# Shaping a nanobody against a DUF1871 family protein

The target, a DUF1871 family protein from Bacillaceae: MKRLALPIVTKHINQWDPEYLLELGAPDDEYEYEIKQIVKAVLESKDEIEVAEAIQDTFRRAFDREYDYEECHTIAAKIWKELYE

The starting nanobody: EVQLVESGGGLVQPGGSLRLSCAASGRDISDYVFGWFRQAPGKGRELVASISARRDRKYYPDSVEGRFTISRDNAKRMVYLQMNSLRAEDTAVYYCAAIEPRPGEPSETYWGQGTQVTVSS

This is the structural model for those sequences.
């Protein structure tokens, strides 16, 4: 079920680093607020499409940017696969 | 592409304040991520403040939290580092850095030349 949602979401969001904050040198908890919201969404979602929308919405609210849906879906698919096989 | 020029460094007593400025050439810096780094002799370059694009999400390491403030003025194409309660260990060359997001391509980091800050009695 939700056996490692926090570390799995953290890994994929930090690897994505869409605001380049980790590349610049911020610590690996820089996106922790966004990650917590996405973990909640993953646990409530029926499929990876809902997760992709949650990633997109979470980051738009946090950083005031438009995030490409297909890019967010790629991240969501990796999270979903690793969580649920 | 952006060119960065720092200014405002100097000699200051412990407990004093300095404001560093980073002038960015270019049309619009609102989409750039900025950071201030410092490098003391014989040490590696260390991030001391960062500010995200647009929403100005800020980060500071524990060593400067509460003493340093990063800010930007996109209209003037300036980034600032306000340094208060300065200590001898803050002595370093300070660098402004910027990352330009590049959709579909690797990001590119731009650096200024550095400005010296010396904190001594």
């Amino acid at each position: 079920m939700k056996r490692l949602a926090l570390p799995i979401v953290t890994k994929h969001i930090n690897q994505w680093d869409p605001e380049y904050l980790l590349e610049l040198g911020a610590p690996d908890d820089e996106y922790e607020y966004e990650i917590k919201q996405i973990v909640k969404a993953v646990l409530e979602s029926k499929d990876e499409i809902e997760v992709a929308e949650a990633i997109q919405d979470t980051f738009r609210r946090a950083f005031d940017r438009e995030y490409d849906y297909e890019e967010c879906h790629t991240i969501a698919a990796k999270i979903w696969k690793e969580l649920y096989e | 592409e952006v060119q960065l020029v720092e200014s405002g460094g100097g000699l200051v007593q412990p407990g004093g304040s300095l404001r560093l400025s980073c002038a960015a050439s270019g049309r619009d810096i609102s989409d750039y991520v900025f950071g201030w780094f410092r490098q003391a002799p014989g040490k590696g370059r260390e991030l001391v403040a960062s500010i995200s694009a647009r929403r100005d999400r800020k980060y500071y390491p524990d060593s400067v939290e509460g003493r340093f403030t990063i800010s930007r003025d996109n209209a003037k194409r300036m980034v600032y580092l306000q340094m208060n309660s300065l200590r001898a260990e803050d002595t370093a060359v300070y660098y402004c850095a910027a990352i330009e997001p590049r959709p579909g391509e690797p990001s590119e980091t731009y650096w200024g030349q550095g400005t010296q800050v010396t904190v001594s009695s």

The site combined a hydrophobic stretch around target Y20, L21 and L24, the acidic E30 and E34, and a helix end and loop carrying F63, D64 and R65. The nanobody met the hydrophobic stretch mainly through its framework and third binding loop, CDR3, while CDR2 reached the other two regions. Numbering runs sequentially along each chain, without an antibody scheme.

All structures and outcomes were computed, not measured in the lab. Each trial modified the best design so far, called the parent sequence.

## The CDR2 arginines

Trial 1 changed R to F at position 57, and the predicted strength of binding shrank. Binder R57 had formed salt bridges with target E30 and E34, hydrogen-bonded to the E30 backbone and rested against F63. Phenylalanine lay against target R65 instead, in a shifted pose. The acidic pair likely missed its positive partner.

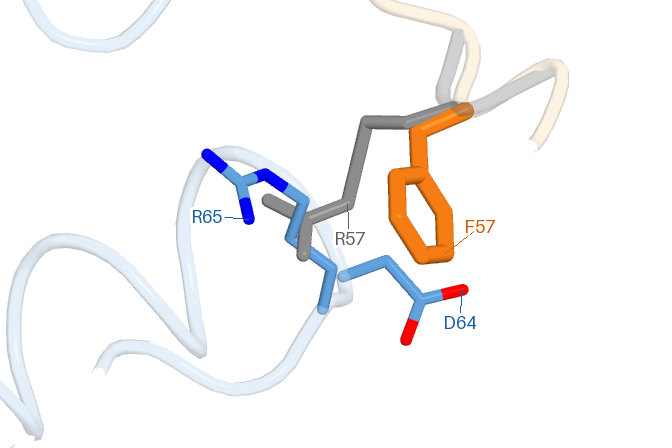
R to F at position 57, overlaid on the new pose near target D64 and R65, with the old side chain gray, the new one orange and target residues blue. In every panel, a dashed line is a polar contact in that particular model; some don't hold up in repeat predictions, and the text doesn't count them.

Trial 2 changed R to G at position 55, and modelled affinity sank far below that of the parent sequence. The arginine had lain against target F63 and D64, and without it the nanobody could not be placed reliably. Glycine offers no side chain to cover that surface.

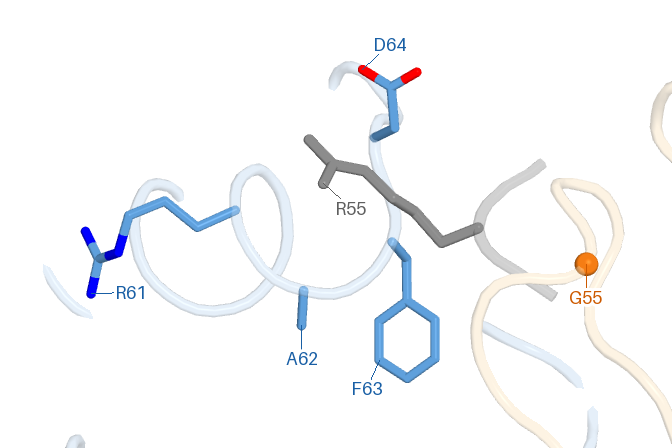
R to G at position 55, overlaid on the earlier pose near target R61, A62, F63 and D64.

## Across the three binding loops

Trial 3 changed R to G at position 102, and the interface was predicted to bind better. Both residues only grazed target Y20, but other contacts moved. Binder V33 reached target L24, R54 gained a hydrogen bond to the target's D64 backbone, and S107 traded its hydrogen bond to target E23 for one from its own backbone to Y20. A smaller residue may have let CDR3 settle. G102 was carried forward.

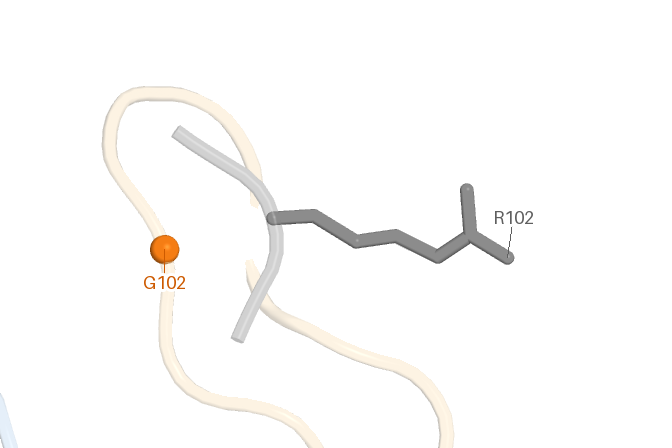
R to G at position 102, overlaid on the new pose.

Trial 4 changed G to N at position 35, and affinity was expected to decrease sharply. This CDR1 glycine had just brushed target L24, and the variant had no dependable pose. There may have been too little room for asparagine.

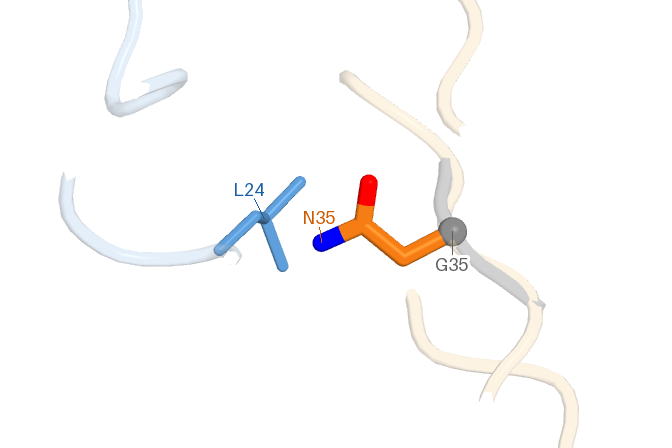
G to N at position 35, overlaid on the earlier pose near target L24.

Under trial 5's change, R to H at position 54, computed affinity went down steeply. Despite sitting near the like-charged target R65, this CDR2 arginine had pressed against D64 and bonded to its backbone. The variant's placement was uncertain, perhaps because histidine lacked the reach.

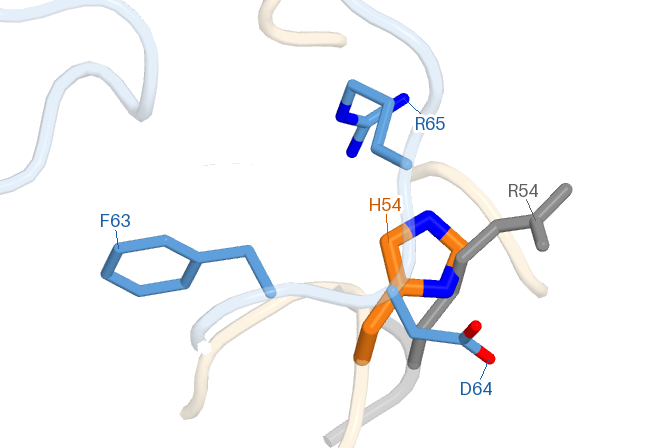
R to H at position 54, overlaid on the earlier pose near target F63, D64 and R65.

Trial 6 changed P to I at position 106, and predicted binding weakened. Either residue at this CDR3 position only skimmed target Y20, so the contacts did not explain the loss.

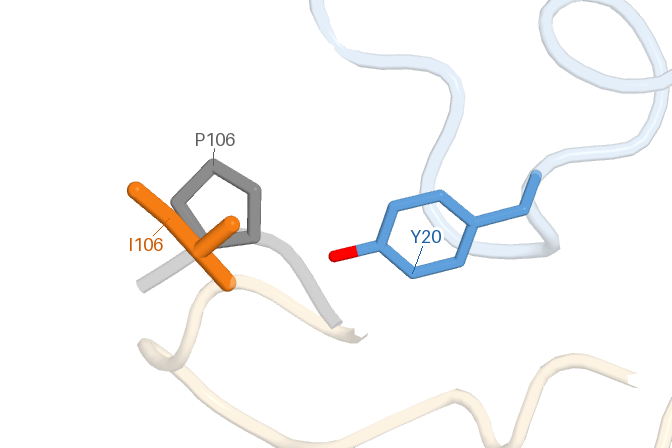
P to I at position 106, near target Y20.

Trial 7 changed R to Y at position 55, and modelled affinity fell far below that of the parent sequence. No reliable pose emerged. Since neither glycine nor a large ring could stand in, the surface at target F63 and D64 seemed to suit arginine's flexible stem and positive tip.

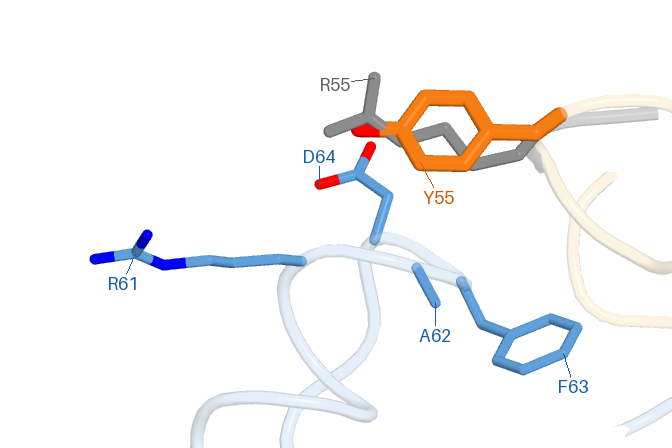
R to Y at position 55, near target R61, A62, F63 and D64.

Trial 8 changed R to Q at position 54, and the interface was predicted to bind far worse. Glutamine can donate hydrogen bonds, yet the variant found no convincing placement. As with histidine, arginine's length or its charge beside the acidic target D64 may have been missed.

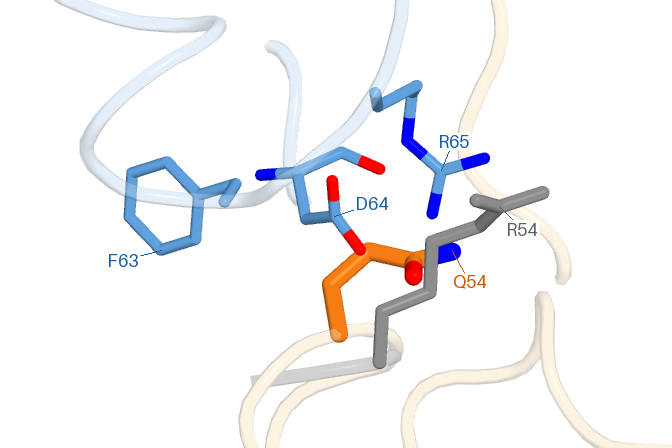
R to Q at position 54, overlaid on the earlier pose near target F63, D64 and R65.

Trial 9 changed P to I at position 103, and affinity was expected to decrease. The proline had grazed target E71, whereas isoleucine made no lasting contact, and binder S107 lost its backbone hydrogen bond to target Y20. Proline's rigid ring may have helped shape CDR3.

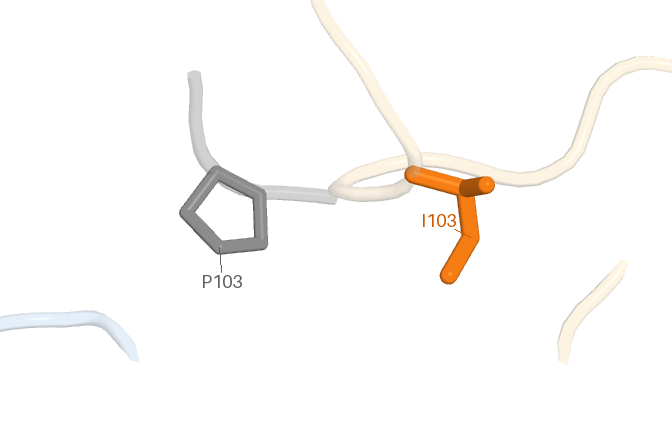
P to I at position 103, overlaid on the new pose.

Trial 10 combined V to G at position 33, R to K at position 57 and Y to T at position 59. Computed affinity went down sharply, with no trustworthy pose. Each change shortened an interface side chain: V33 had met target L24, R57 the acidic pair, and Y59 target A26 and P27. Lysine kept the positive charge, but the blame could not be assigned to any one change.

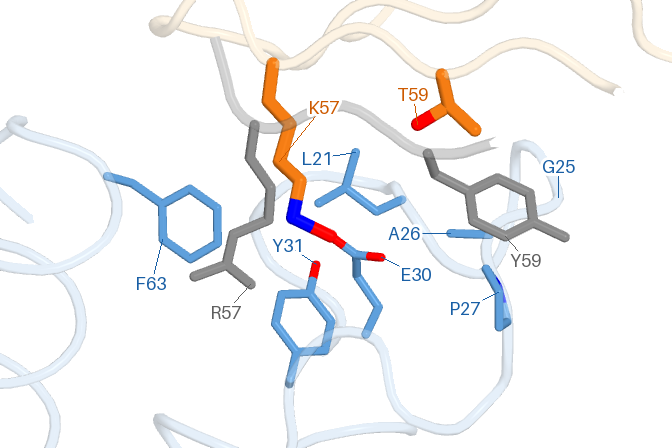
R to K at position 57 and Y to T at position 59, near target residues including A26, P27, E30 and F63.

## CDR3 and the edge of CDR1

Trial 11 changed G to W at position 102, and the predicted strength of binding shrank greatly. Tryptophan, like glycine, hardly met target Y20, but the hydrogen bonds from binder R54 to target D64 and from binder S107 to target Y20 vanished. Both had also been absent with arginine here, suggesting that bulk disturbed the fit indirectly.

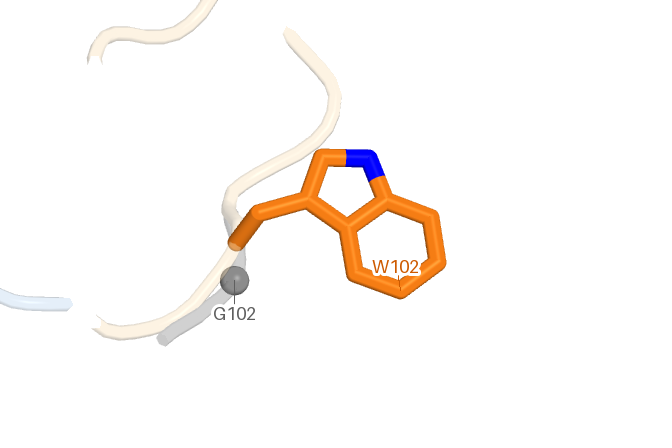
G to W at position 102.

Trial 12 changed P to V at position 101, and modelled affinity rose above that of the parent sequence. Valine kept proline's contacts with target E19 and R65 and gave up Y20, while binder I99 gained contact with target E23. Valine may have freed the backbone while still offering a compact nonpolar surface. V101 joined the parent sequence.

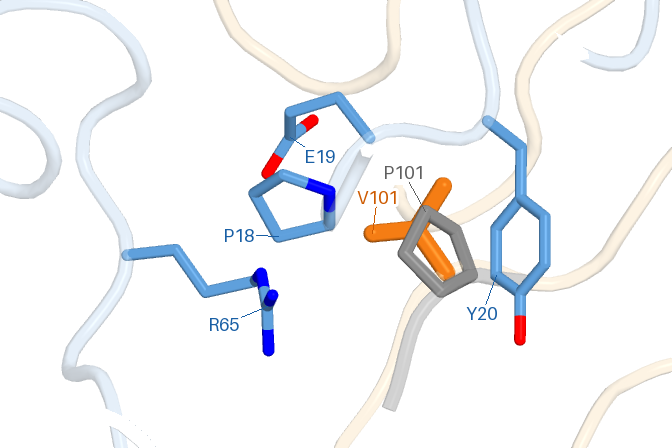
P to V at position 101, near target P18, E19, Y20 and R65.

Trial 13 changed D to S at position 28, and the interface was predicted to bind about as well as before. Neither residue at this CDR1 position steadily touched the target. Binder V101 gained a backbone hydrogen bond to target R65 without evident benefit, and the change was not kept.

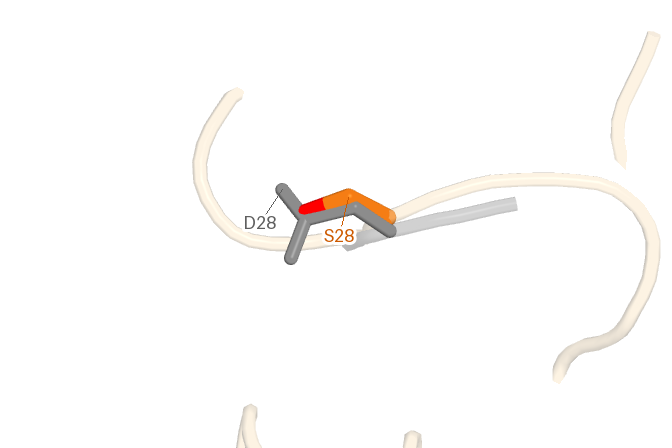
D to S at position 28.

Trial 14 changed P to S at position 106, and affinity was expected to stay put. The faint contact with target Y20 disappeared, as did binder S107's backbone hydrogen bond to it, so that bond seemed dispensable here. This position apparently tolerated a small polar residue better than bulky isoleucine. The parent sequence kept its proline.

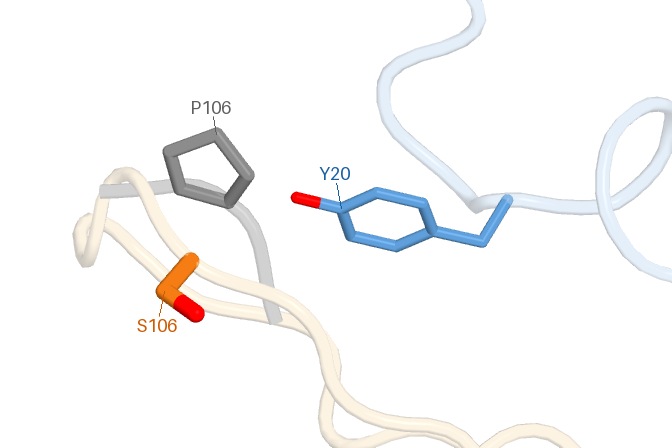
P to S at position 106, near target Y20.

## The loops facing target Y20, L24 and F63

Trial 15 combined F to L at position 34, R to Y at position 57 and S to Y at position 107. Computed affinity went down steeply, and the pose became uncertain. Binder F34 had brushed target L24, and S107 had nestled against target Y20. Losing R57's salt bridges was a plausible cause, as in trial 1, though the other changes may have contributed.

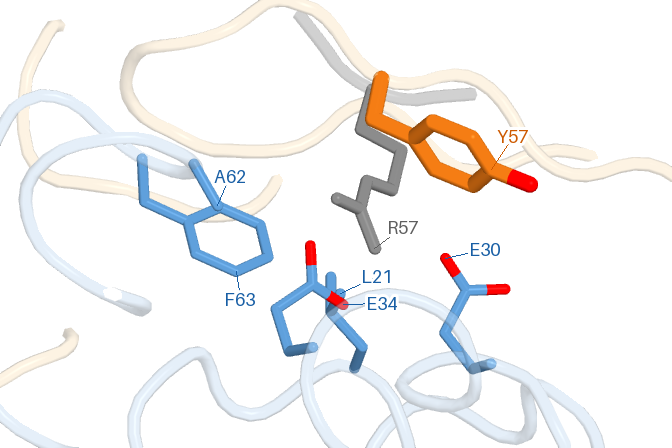
R to Y at position 57, overlaid on the earlier pose near target L21, E30, E34, A62 and F63.

Trial 16 combined V to P at position 33, S to T at position 52 and R to G at position 54. Predicted binding weakened greatly, leaving no reliable placement. The old residues had contacted target L24, F63 and D64, respectively. The loss echoed the earlier R54 replacements, but the effects could not be separated.

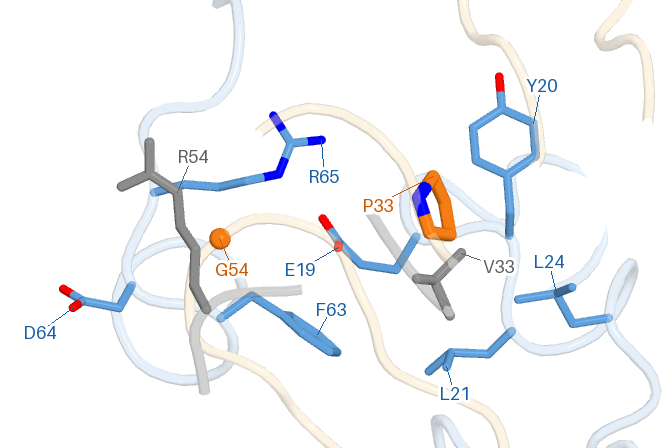
V to P at position 33 and R to G at position 54, near target residues including L24, F63 and D64.

Trial 17 changed V to E at position 101, and modelled affinity sank far below that of the parent sequence. Valine had rested against target E19 and R65, while glutamate gave no dependable pose. Repulsion from E19, or the cost of burying a charge, may have outweighed any attraction to R65.

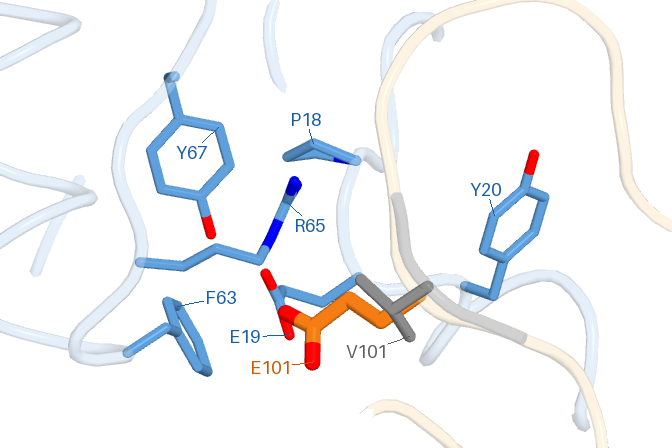
V to E at position 101, overlaid on the earlier pose near target residues including E19, Y20 and R65.

Trial 18 combined D to S at position 28, V to A at position 33 and G to P at position 104. The interface was predicted to bind better. Positions 28 and 104 made no steady target contact before or after, and A33 only grazed target E19 and L24, where valine had pressed on L24. Elsewhere, binder S52 gained contact with target L21, and the V101 backbone bonded to target R65.

A smaller side chain or a stiffer CDR3 may have improved the seating. S28 alone had made little difference and neither other change was isolated, so the credit stayed with the combination. All three were carried forward.

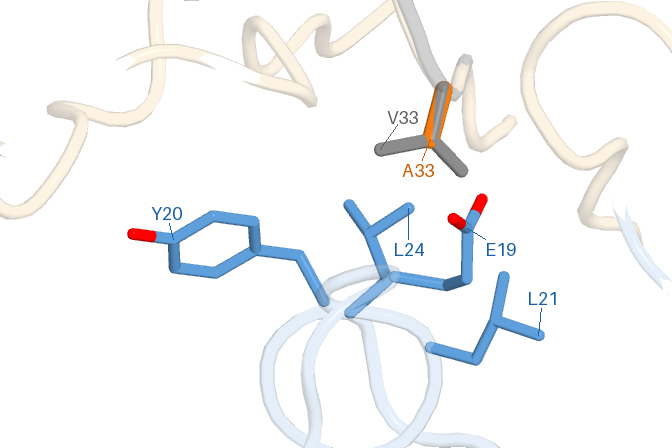
V to A at position 33, near target E19, Y20, L21 and L24.

Trial 19 combined R to N at position 54, Y to W at position 59 and S to R at position 107. Computed affinity went down sharply. Binder N54 hydrogen-bonded to the backbones of target F63 and D64, and R107 still touched and bonded to target Y20. However, W59 kept target P27 but lost A26, and binder V101 lost its backbone bond to target R65. The new hydrogen bonds evidently did not compensate, and no single culprit could be named.

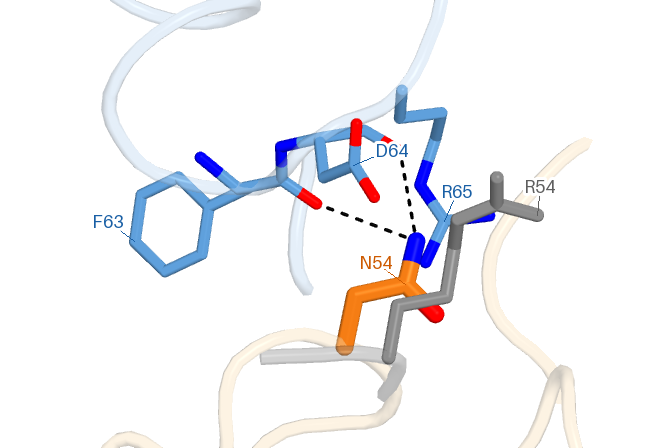
R to N at position 54, near target F63, D64 and R65.

## The whole interface

The best design came from trial 18 and was predicted to bind far better than the start, with a confidently modelled interface. It carried S28, A33, V101, G102 and P104.

Its sequence: EVQLVESGGGLVQPGGSLRLSCAASGRSISDYAFGWFRQAPGKGRELVASISARRDRKYYPDSVEGRFTISRDNAKRMVYLQMNSLRAEDTAVYYCAAIEVGPPEPSETYWGQGTQVTVSS

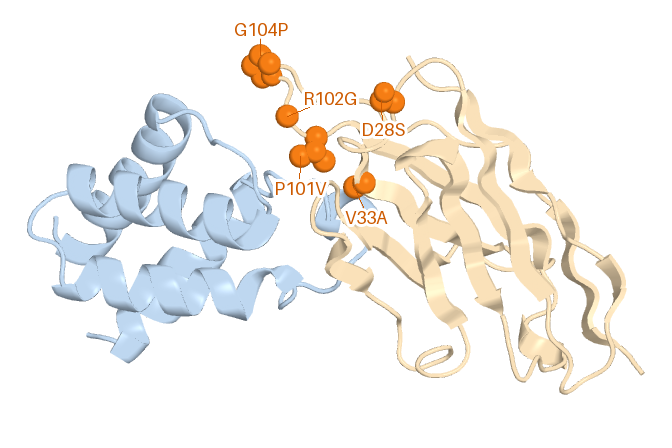
The final complex, with the target pale blue, the binder pale orange and side chains that differ from the start as orange spheres.

The predictions favored arginines in the binder's CDR2: R54 at the backbone of target D64, R55 across target F63 and D64 while bonding to the R61 backbone, and R57 paired with target E30 and E34. Every variant replacing one of them fared worse. Hydrophobic and aromatic binder residues F37, L47, Y59 and I99 covered target Y20 and L24 through P27, S107 sat against target Y20, and D31 formed a salt bridge with target R65, though none of these was changed alone.

In CDR3, the predictions favored compact, nonpolar valine at 101 and glycine at 102. They argued against glutamate at 101, bulk at 102, isoleucine in place of the prolines at 103 and 106, and asparagine in place of CDR1's G35. Even where a residue scarcely met the target, its size and shape appeared to matter.